# Recognition of a RES domain by a minibinder

A phenylalanine set in a loop marked this site on a RES domain-containing protein from a Gammaproteobacteria bacterium. Hydrophobic side chains of a 72-residue minibinder gathered against it, while polar groups met the surrounding surface. The structures and binding effects described here were predicted, not measured, and are best read as plausible estimates.

Target sequence: MRVSRLAAAPFARSRKEAFSGQGGLQASARWHTAGRAVVYAAQSLSLAALEILVHLKQTNDLQPFRFFVAEIPEKFILMPPSYPARWQTEYRISRAFGDAWLKASERPVLRVPSLITPGEWNFLLNPLQRDFSLKWVIAGPSTYTFDHRLLEQS

Starting binder: MSERERIIAVLEEHLSPEDLRDLRKMTPRSRDFLFAFLQRNGFEFDGGGLSDAEIRARLAELVHRFVRIHLQ

Co-folded model of the target and the binder:
């Protein structure tokens, strides 16, 4: 299964850095509480871009971005049949779900729903899980620039 | 007081305990990028009209966006 990671260039200078999970150690996001090595990726580059764009349009941010593509064997991806009620609106709920998966350390990748695009998927990667491999990364660092029409404030 | 010291004082005064714990987990390099991001986005207290709760909400929003754009 191919997944795309899009990250700000100062924090994605190499494949090792972009997939280190260092961002998760430093800050909480939807599916984890800070202090946990974890990497966020999307089912496609376009979804990864949209996930950033919703935060970027309301800011003055000129940092360049880089993208990476990983090919992950499906046996390493946990695909839960359901997700906890109210994960969309309550960070405590979605974070508890991801934190439990990180603690269990049973598989290196978790498939989670995208809030931004219903029916599409994001992926959490645990770089400290024993089956995790940087060899999955088949492309990047590659330069990504948001089209200026996506950032217009009119 | 230096601009960095002023930003730190505002963060310590206005962020929730949970958000302060996250900020303390950031590396010095990440915090430098955060401070630059806050400045670029016009983070200053207005002299009129904003309550302490509104200031906290705006600051929390900017920190959250920094995290999503730059660290995740």
């Amino acid at each position: 299964m191919r997944v795309s990671r899009l990250a700000a260039a100062p924090f994605a200078r190499s494949r090792k850095e972009a997939f280190s999970g260092q961002g998760g150690l430093q800050a909480s996001a939807r599916w984890h509480t800070a202090g946990r090595a974890v990497v966020y990726a999307a089912q496609s580059l376009s979804l990864a871009a949209l996930e950033i764009l919703v935060h970027l349009k309301q800011t003055n941010d000129l940092q360049p971005f880089r993208f990476f593509v990983a090919e992950i064997p499906e046996k390493f991806i946990l695909m839960p049949p359901s997700y906890p009620a109210r994960w969309q609106t309550e960070y405590r709920i979605s974070r508890a779900f991801g934190d439990a998966w990180l603690k269990a350390s049973e598989r290196p990748v978790l498939r989670v729903p995208s809030l931004i695009t219903p029916g599409e998927w994001n992926f959490l990667l645990n770089p400290l899980q024993r089956d995790f491999s940087l060899k999955w990364v088949i492309a990047g660092p590659s330069t990504y620039t948001f089209d200026h029409r996506l950032l217009e404030q009119s | 007081m230096s601009e960095r010291e002023r930003i730190i004082a505002v963060l310590e005064e206005h962020l929730s305990p949970e958000d302060l714990r996250d900020l303390r987990k950031m590396t010095p390099r990440s915090r430098d990028f955060l401070f630059a991001f806050l400045q670029r986005n016009g983070f200053e207290f207005d002299g009129g009209g904003l309550s302490d709760a509104e200031i906290r909400a705006r600051l929390a929003e900017l920190v959250h966006r920094f995290v999503r754009i730059h660290l995740q």

That phenylalanine, target F11, met binder F33, H70 and L71. The binder's fourth helix also lay against target H55, while binder K25, T27 and S30 surrounded target Q26.

## Round 1: M26F

M26F left computed binding about level, and the starting design remained the running best. In a binder loop, methionine had only grazed target Q26. Phenylalanine rested against it, and binder K25 reached target G35, but the added contact brought no evident benefit.

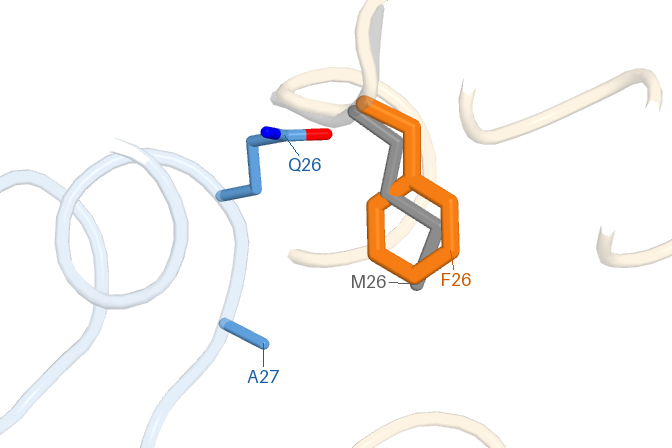
M26F beside target Q26 and A27, with the old side chain gray, the new one orange and target residues blue. The close-ups each come from a single predicted structure, whose polar contacts are dashed; the discussion ignores those that don't recur across predictions.

## Round 2: R68P

R68P ranked far lower. In helix 4, arginine had leaned on target H55; the variant could not be placed reliably. Proline lacks a backbone amide hydrogen and probably disrupted a helix that carried much of the interface.

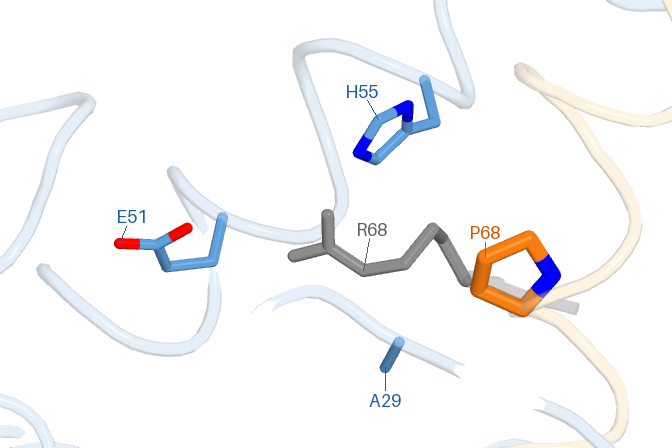
R68P laid onto the earlier pose, with target A29, E51 and H55.

## Round 3: H70R

Predicted affinity fell sharply with H70R. This helix 4 histidine had nestled against target A8, F11 and Q63 and hydrogen-bonded to D61. No dependable arrangement emerged for arginine, whose long, charged side chain may have suited this partly nonpolar spot poorly despite the nearby aspartate.

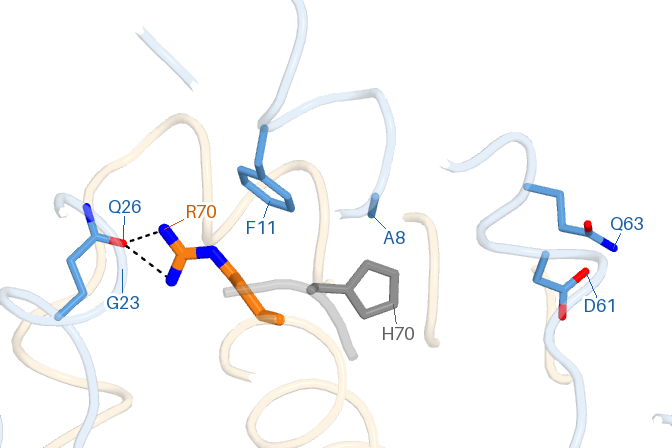
H70R with target residues including A8, F11, D61 and Q63.

## Round 4: I69W

I69W was predicted to destabilize the complex severely. From helix 4, isoleucine had fitted against target H55, L56 and F65. With tryptophan the binder's placement became uncertain, suggesting that the indole was too large for this patch.

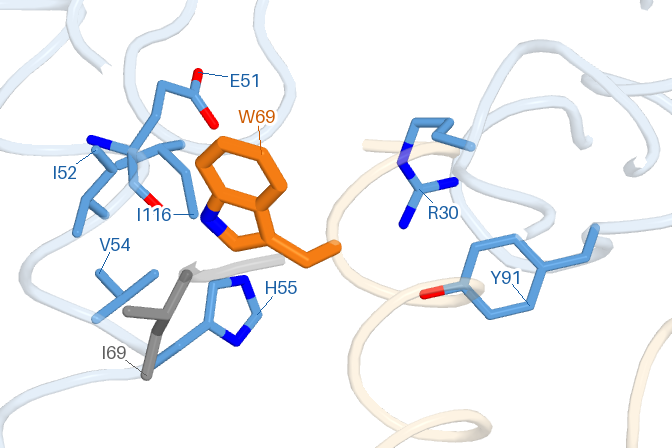
I69W laid onto the earlier pose, with target residues including I52, V54, H55 and Y91.

## Round 5: T27H

With T27H, computed binding went down steeply. The loop threonine had hydrogen-bonded to target Q26 through its backbone, and the variant had no well-defined bound position. Histidine offers the same backbone groups, so crowding or a changed loop shape was a plausible cause.

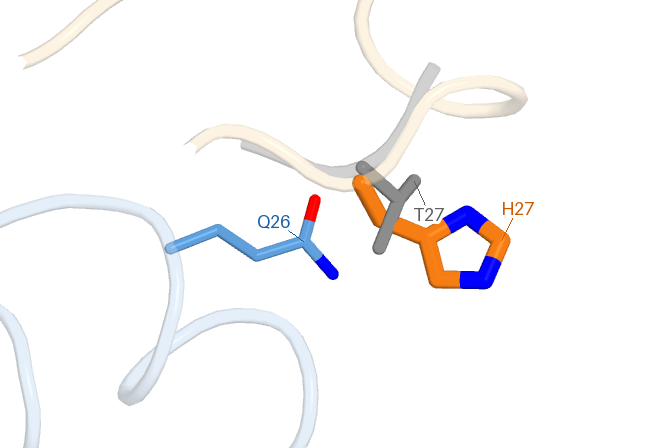
T27H beside target Q26.

## Round 6: K25R

Predicted affinity hardly moved with K25R, which was not retained. Arginine in helix 2 preserved both lysine's charge and its contacts with target Q26 and A34. Binder N41 lost its packing against target N60 at no apparent cost.

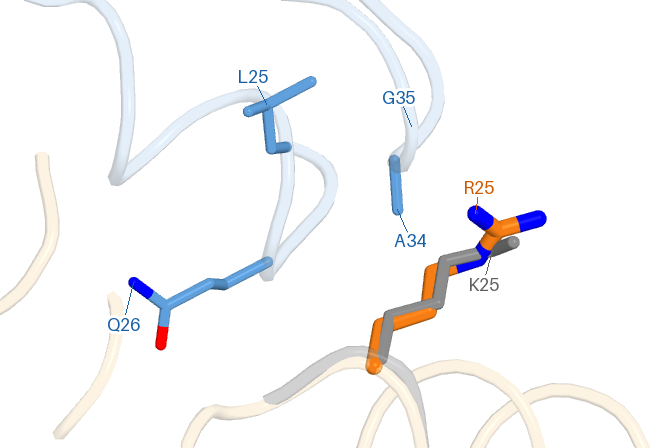
K25R with target L25, Q26, A34 and G35.

## Round 7: R40Q

R40Q ranked alongside the running best without replacing it. The helix 3 arginine had formed a salt bridge with target D61 and a hydrogen bond to the backbone of target N60. Glutamine bonded to N60 through its own backbone and gave up the salt bridge, which therefore seemed dispensable.

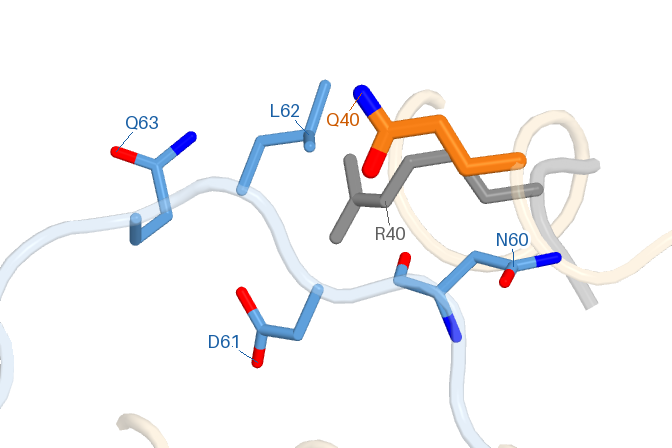
R40Q with target N60, D61, L62 and Q63.

## Round 8: H70N

Predicted binding was stronger with H70N, which became the running best. Asparagine stayed against target A8 and F11 but hydrogen-bonded to Q63 instead of D61. Binder R65 now formed a salt bridge with target D61 and touched K57, and binder N41 bonded to target Q58. Meanwhile binder F37 left target T59 and D61, and binder N41 also left T59. The neutral amide may have allowed a better arrangement of polar partners, although no single new contact could be credited.

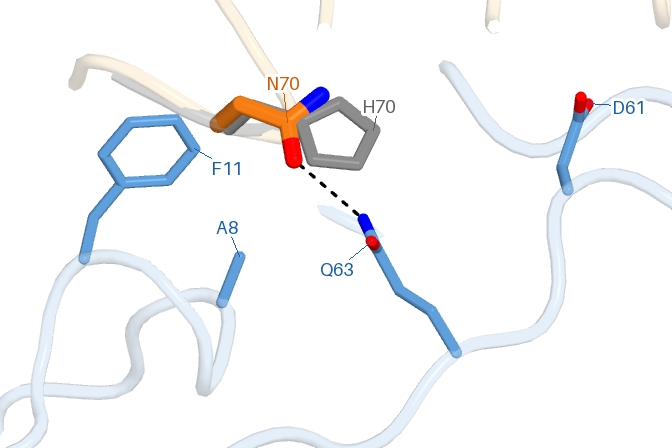
H70N with target A8, F11, D61 and Q63.

## Round 9: H14Y

Computed binding went up with H14Y, and the mutation joined H70N in the running best. Neither residue at this helix 1 position made lasting contact with the target. Binder D22, however, gained a hydrogen bond to the backbone of target S28. Tyrosine may have acted indirectly by adjusting how the binder's helices sat together.

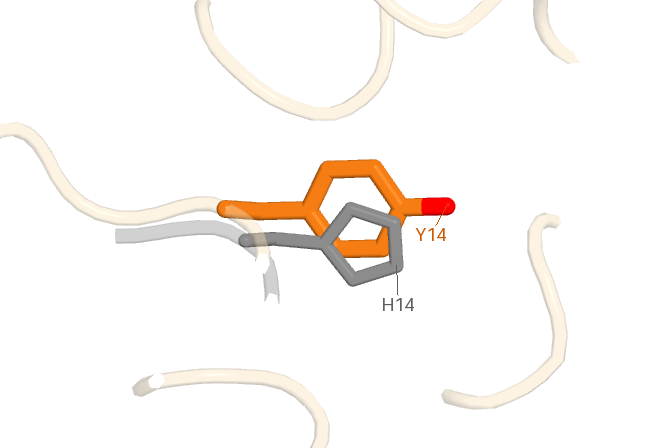
H14Y, with no target residue near enough to draw.

## Round 10: F35A

F35A made little difference to predicted affinity and was set aside. Neither side chain at this helix 3 position engaged the target steadily, which may explain why the ring could be spared. Binder N41 gained a hydrogen bond to target D61 without evident benefit.

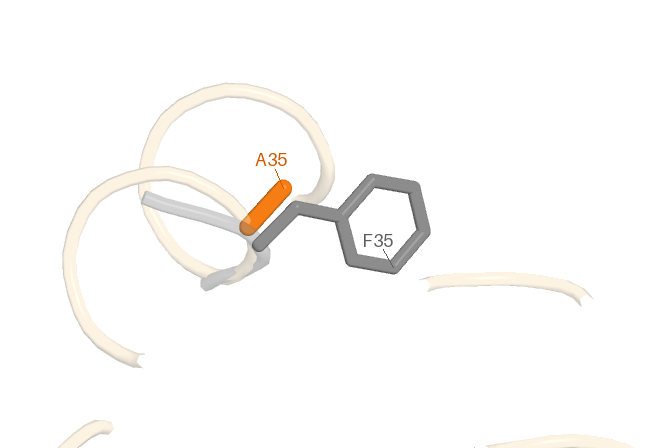
F35A, with no target residue within drawing range.

## Round 11: N70Y

N70Y ranked about even with the running best, so asparagine stayed. Tyrosine kept the contacts with target A8 and F11, lay against D61 and Q63, and moved the hydrogen bond back to D61. Binder R68 also bonded to target H55 and drew away from the positive charge of target R95. Position 70 evidently had room for a large side chain, making charge or shape a likelier cause than bulk of the H70R result.

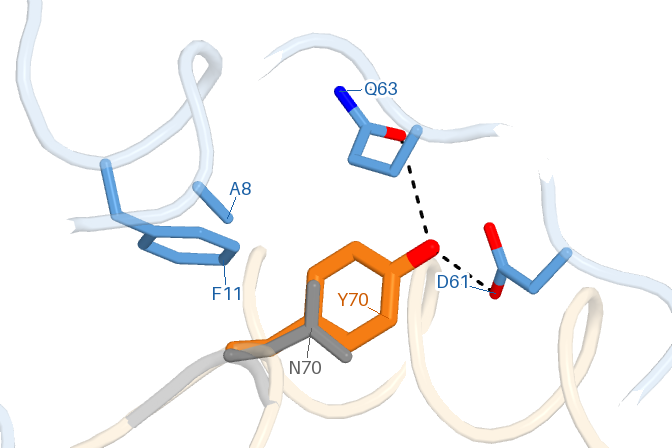
N70Y with target A8, F11, D61 and Q63.

## Round 12: R31L

Predicted binding was weaker with R31L. This helix 3 position had no persistent target partner before or after, yet contacts elsewhere changed. Binder D22 lost its hydrogen bonds to target S28, and binder K25 left target Q26; binder E18 and L20, respectively, took over those partners. Arginine may have helped hold helix 2 in a more favorable alignment.

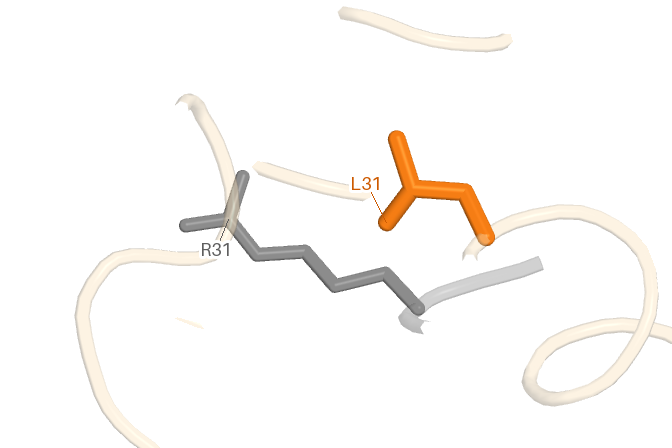
R31L, with no target residue close enough to show.

## Round 13: K25F

K25F was predicted to destabilize the complex. Phenylalanine touched target Q26, A34 and G35 just as lysine had, so the contacts did not explain the decline. Given the tolerance for arginine, this helix 2 position may prefer a flexible, positive side chain to a rigid ring.

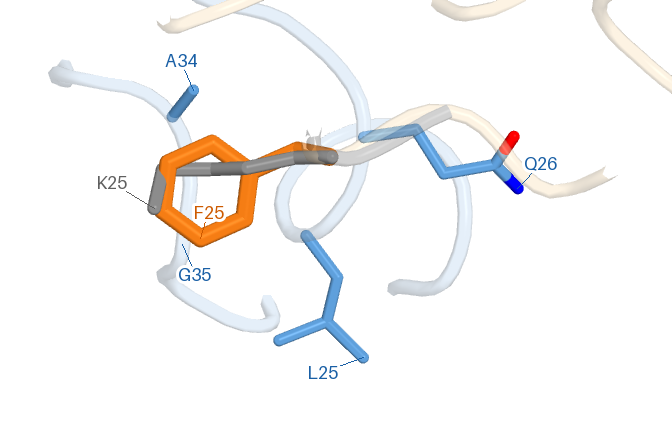
K25F with target L25, Q26, A34 and G35.

## Round 14: R29E

R29E sent computed binding far down. The helix 3 arginine had hydrogen-bonded to the backbone of target P10 while sitting near the like charge of target R13. Glutamate offered the opposite charge but only brushed R13, and it could not donate the bond to P10. The binder shifted, with its E18 and L20 again replacing D22 and K25 at target S28 and Q26. The backbone bond apparently mattered more than relief of the repulsion.

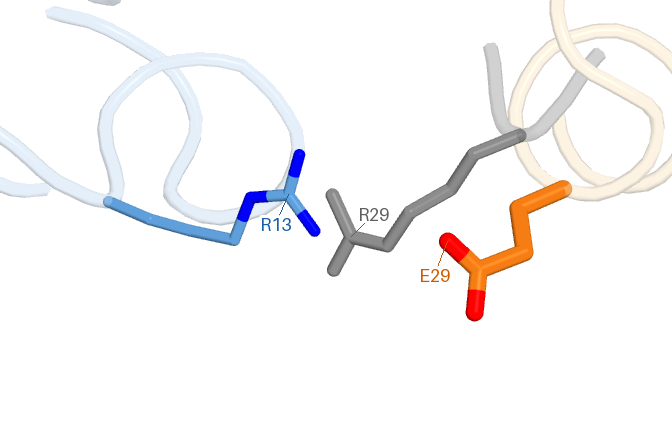
R29E beside target R13, with the old binder laid onto the new pose.

## Round 15: E61Y

Predicted binding was essentially unchanged by E61Y, and the running best stood. Glutamate and tyrosine alike only skimmed target K57, suggesting that this helix 4 position was too peripheral for either charge or a ring to matter much.

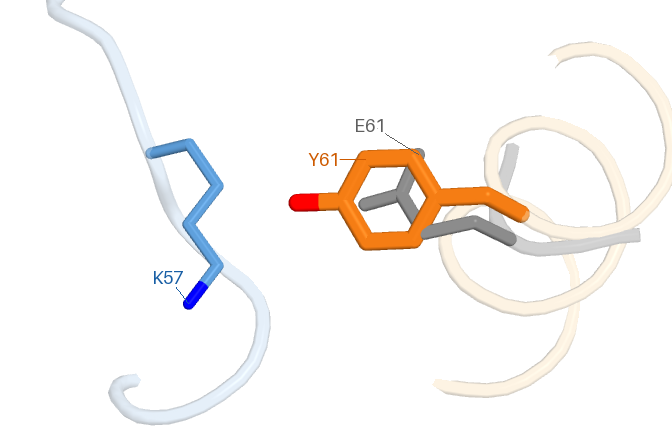
E61Y beside target K57.

## Round 16: M26L

Predicted affinity fell with M26L. Like methionine, leucine scarcely reached target Q26, but binder D22 lost its bonds to target S28 and binder Q72 parted from target Y40. Since phenylalanine had been tolerated in the starting design, leucine's branched aliphatic shape may have unsettled the loop.

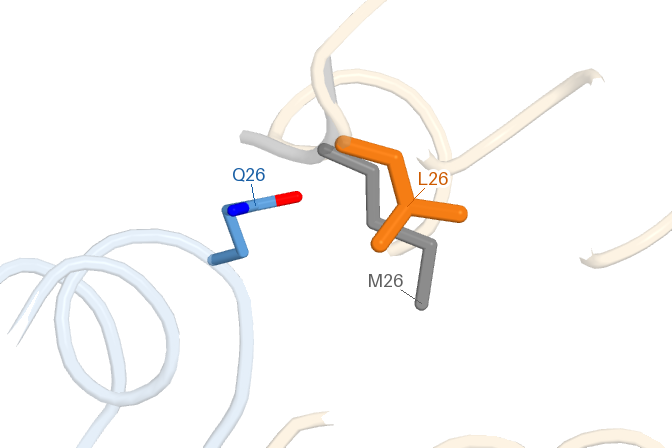
M26L beside target Q26.

## The resulting design

The best design overall carried H14Y and H70N. It ranked higher than the start, and its interface was predicted with confidence.

Final binder: MSERERIIAVLEEYLSPEDLRDLRKMTPRSRDFLFAFLQRNGFEFDGGGLSDAEIRARLAELVHRFVRINLQ

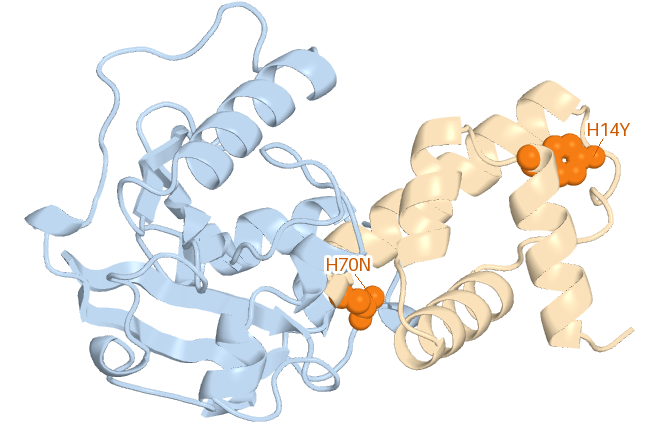
The final complex, with the target pale blue, the binder pale orange and the H14Y and H70N side chains as orange spheres.

## What this target wants from a binder

The predictions favored an intact helix 4, with binder I69 against target H55, L56 and F65, and with binder F33 and L71 covering target F11. Binder position 70 did best with a neutral hydrogen-bonding side chain, asparagine or tyrosine, that could rest on target A8 and F11 while reaching Q63 or D61.

Around target Q26, they favored lysine or arginine at binder position 25, methionine or phenylalanine at 26, and threonine at 27. Binder R29 bonding to the backbone of target P10 also appeared important, and the bonds from binder D22 to target S28 were lost in several lower-ranking variants. Away from the interface, binder Y14 and R31 seemed to support that geometry, whereas positions 35, 40 and 61 tolerated the mutations tried.

The predictions weighed most heavily against proline at binder position 68, tryptophan at 69, arginine at 70, histidine at 27 and glutamate at 29, and less heavily against phenylalanine at 25 and leucine at 26 or 31.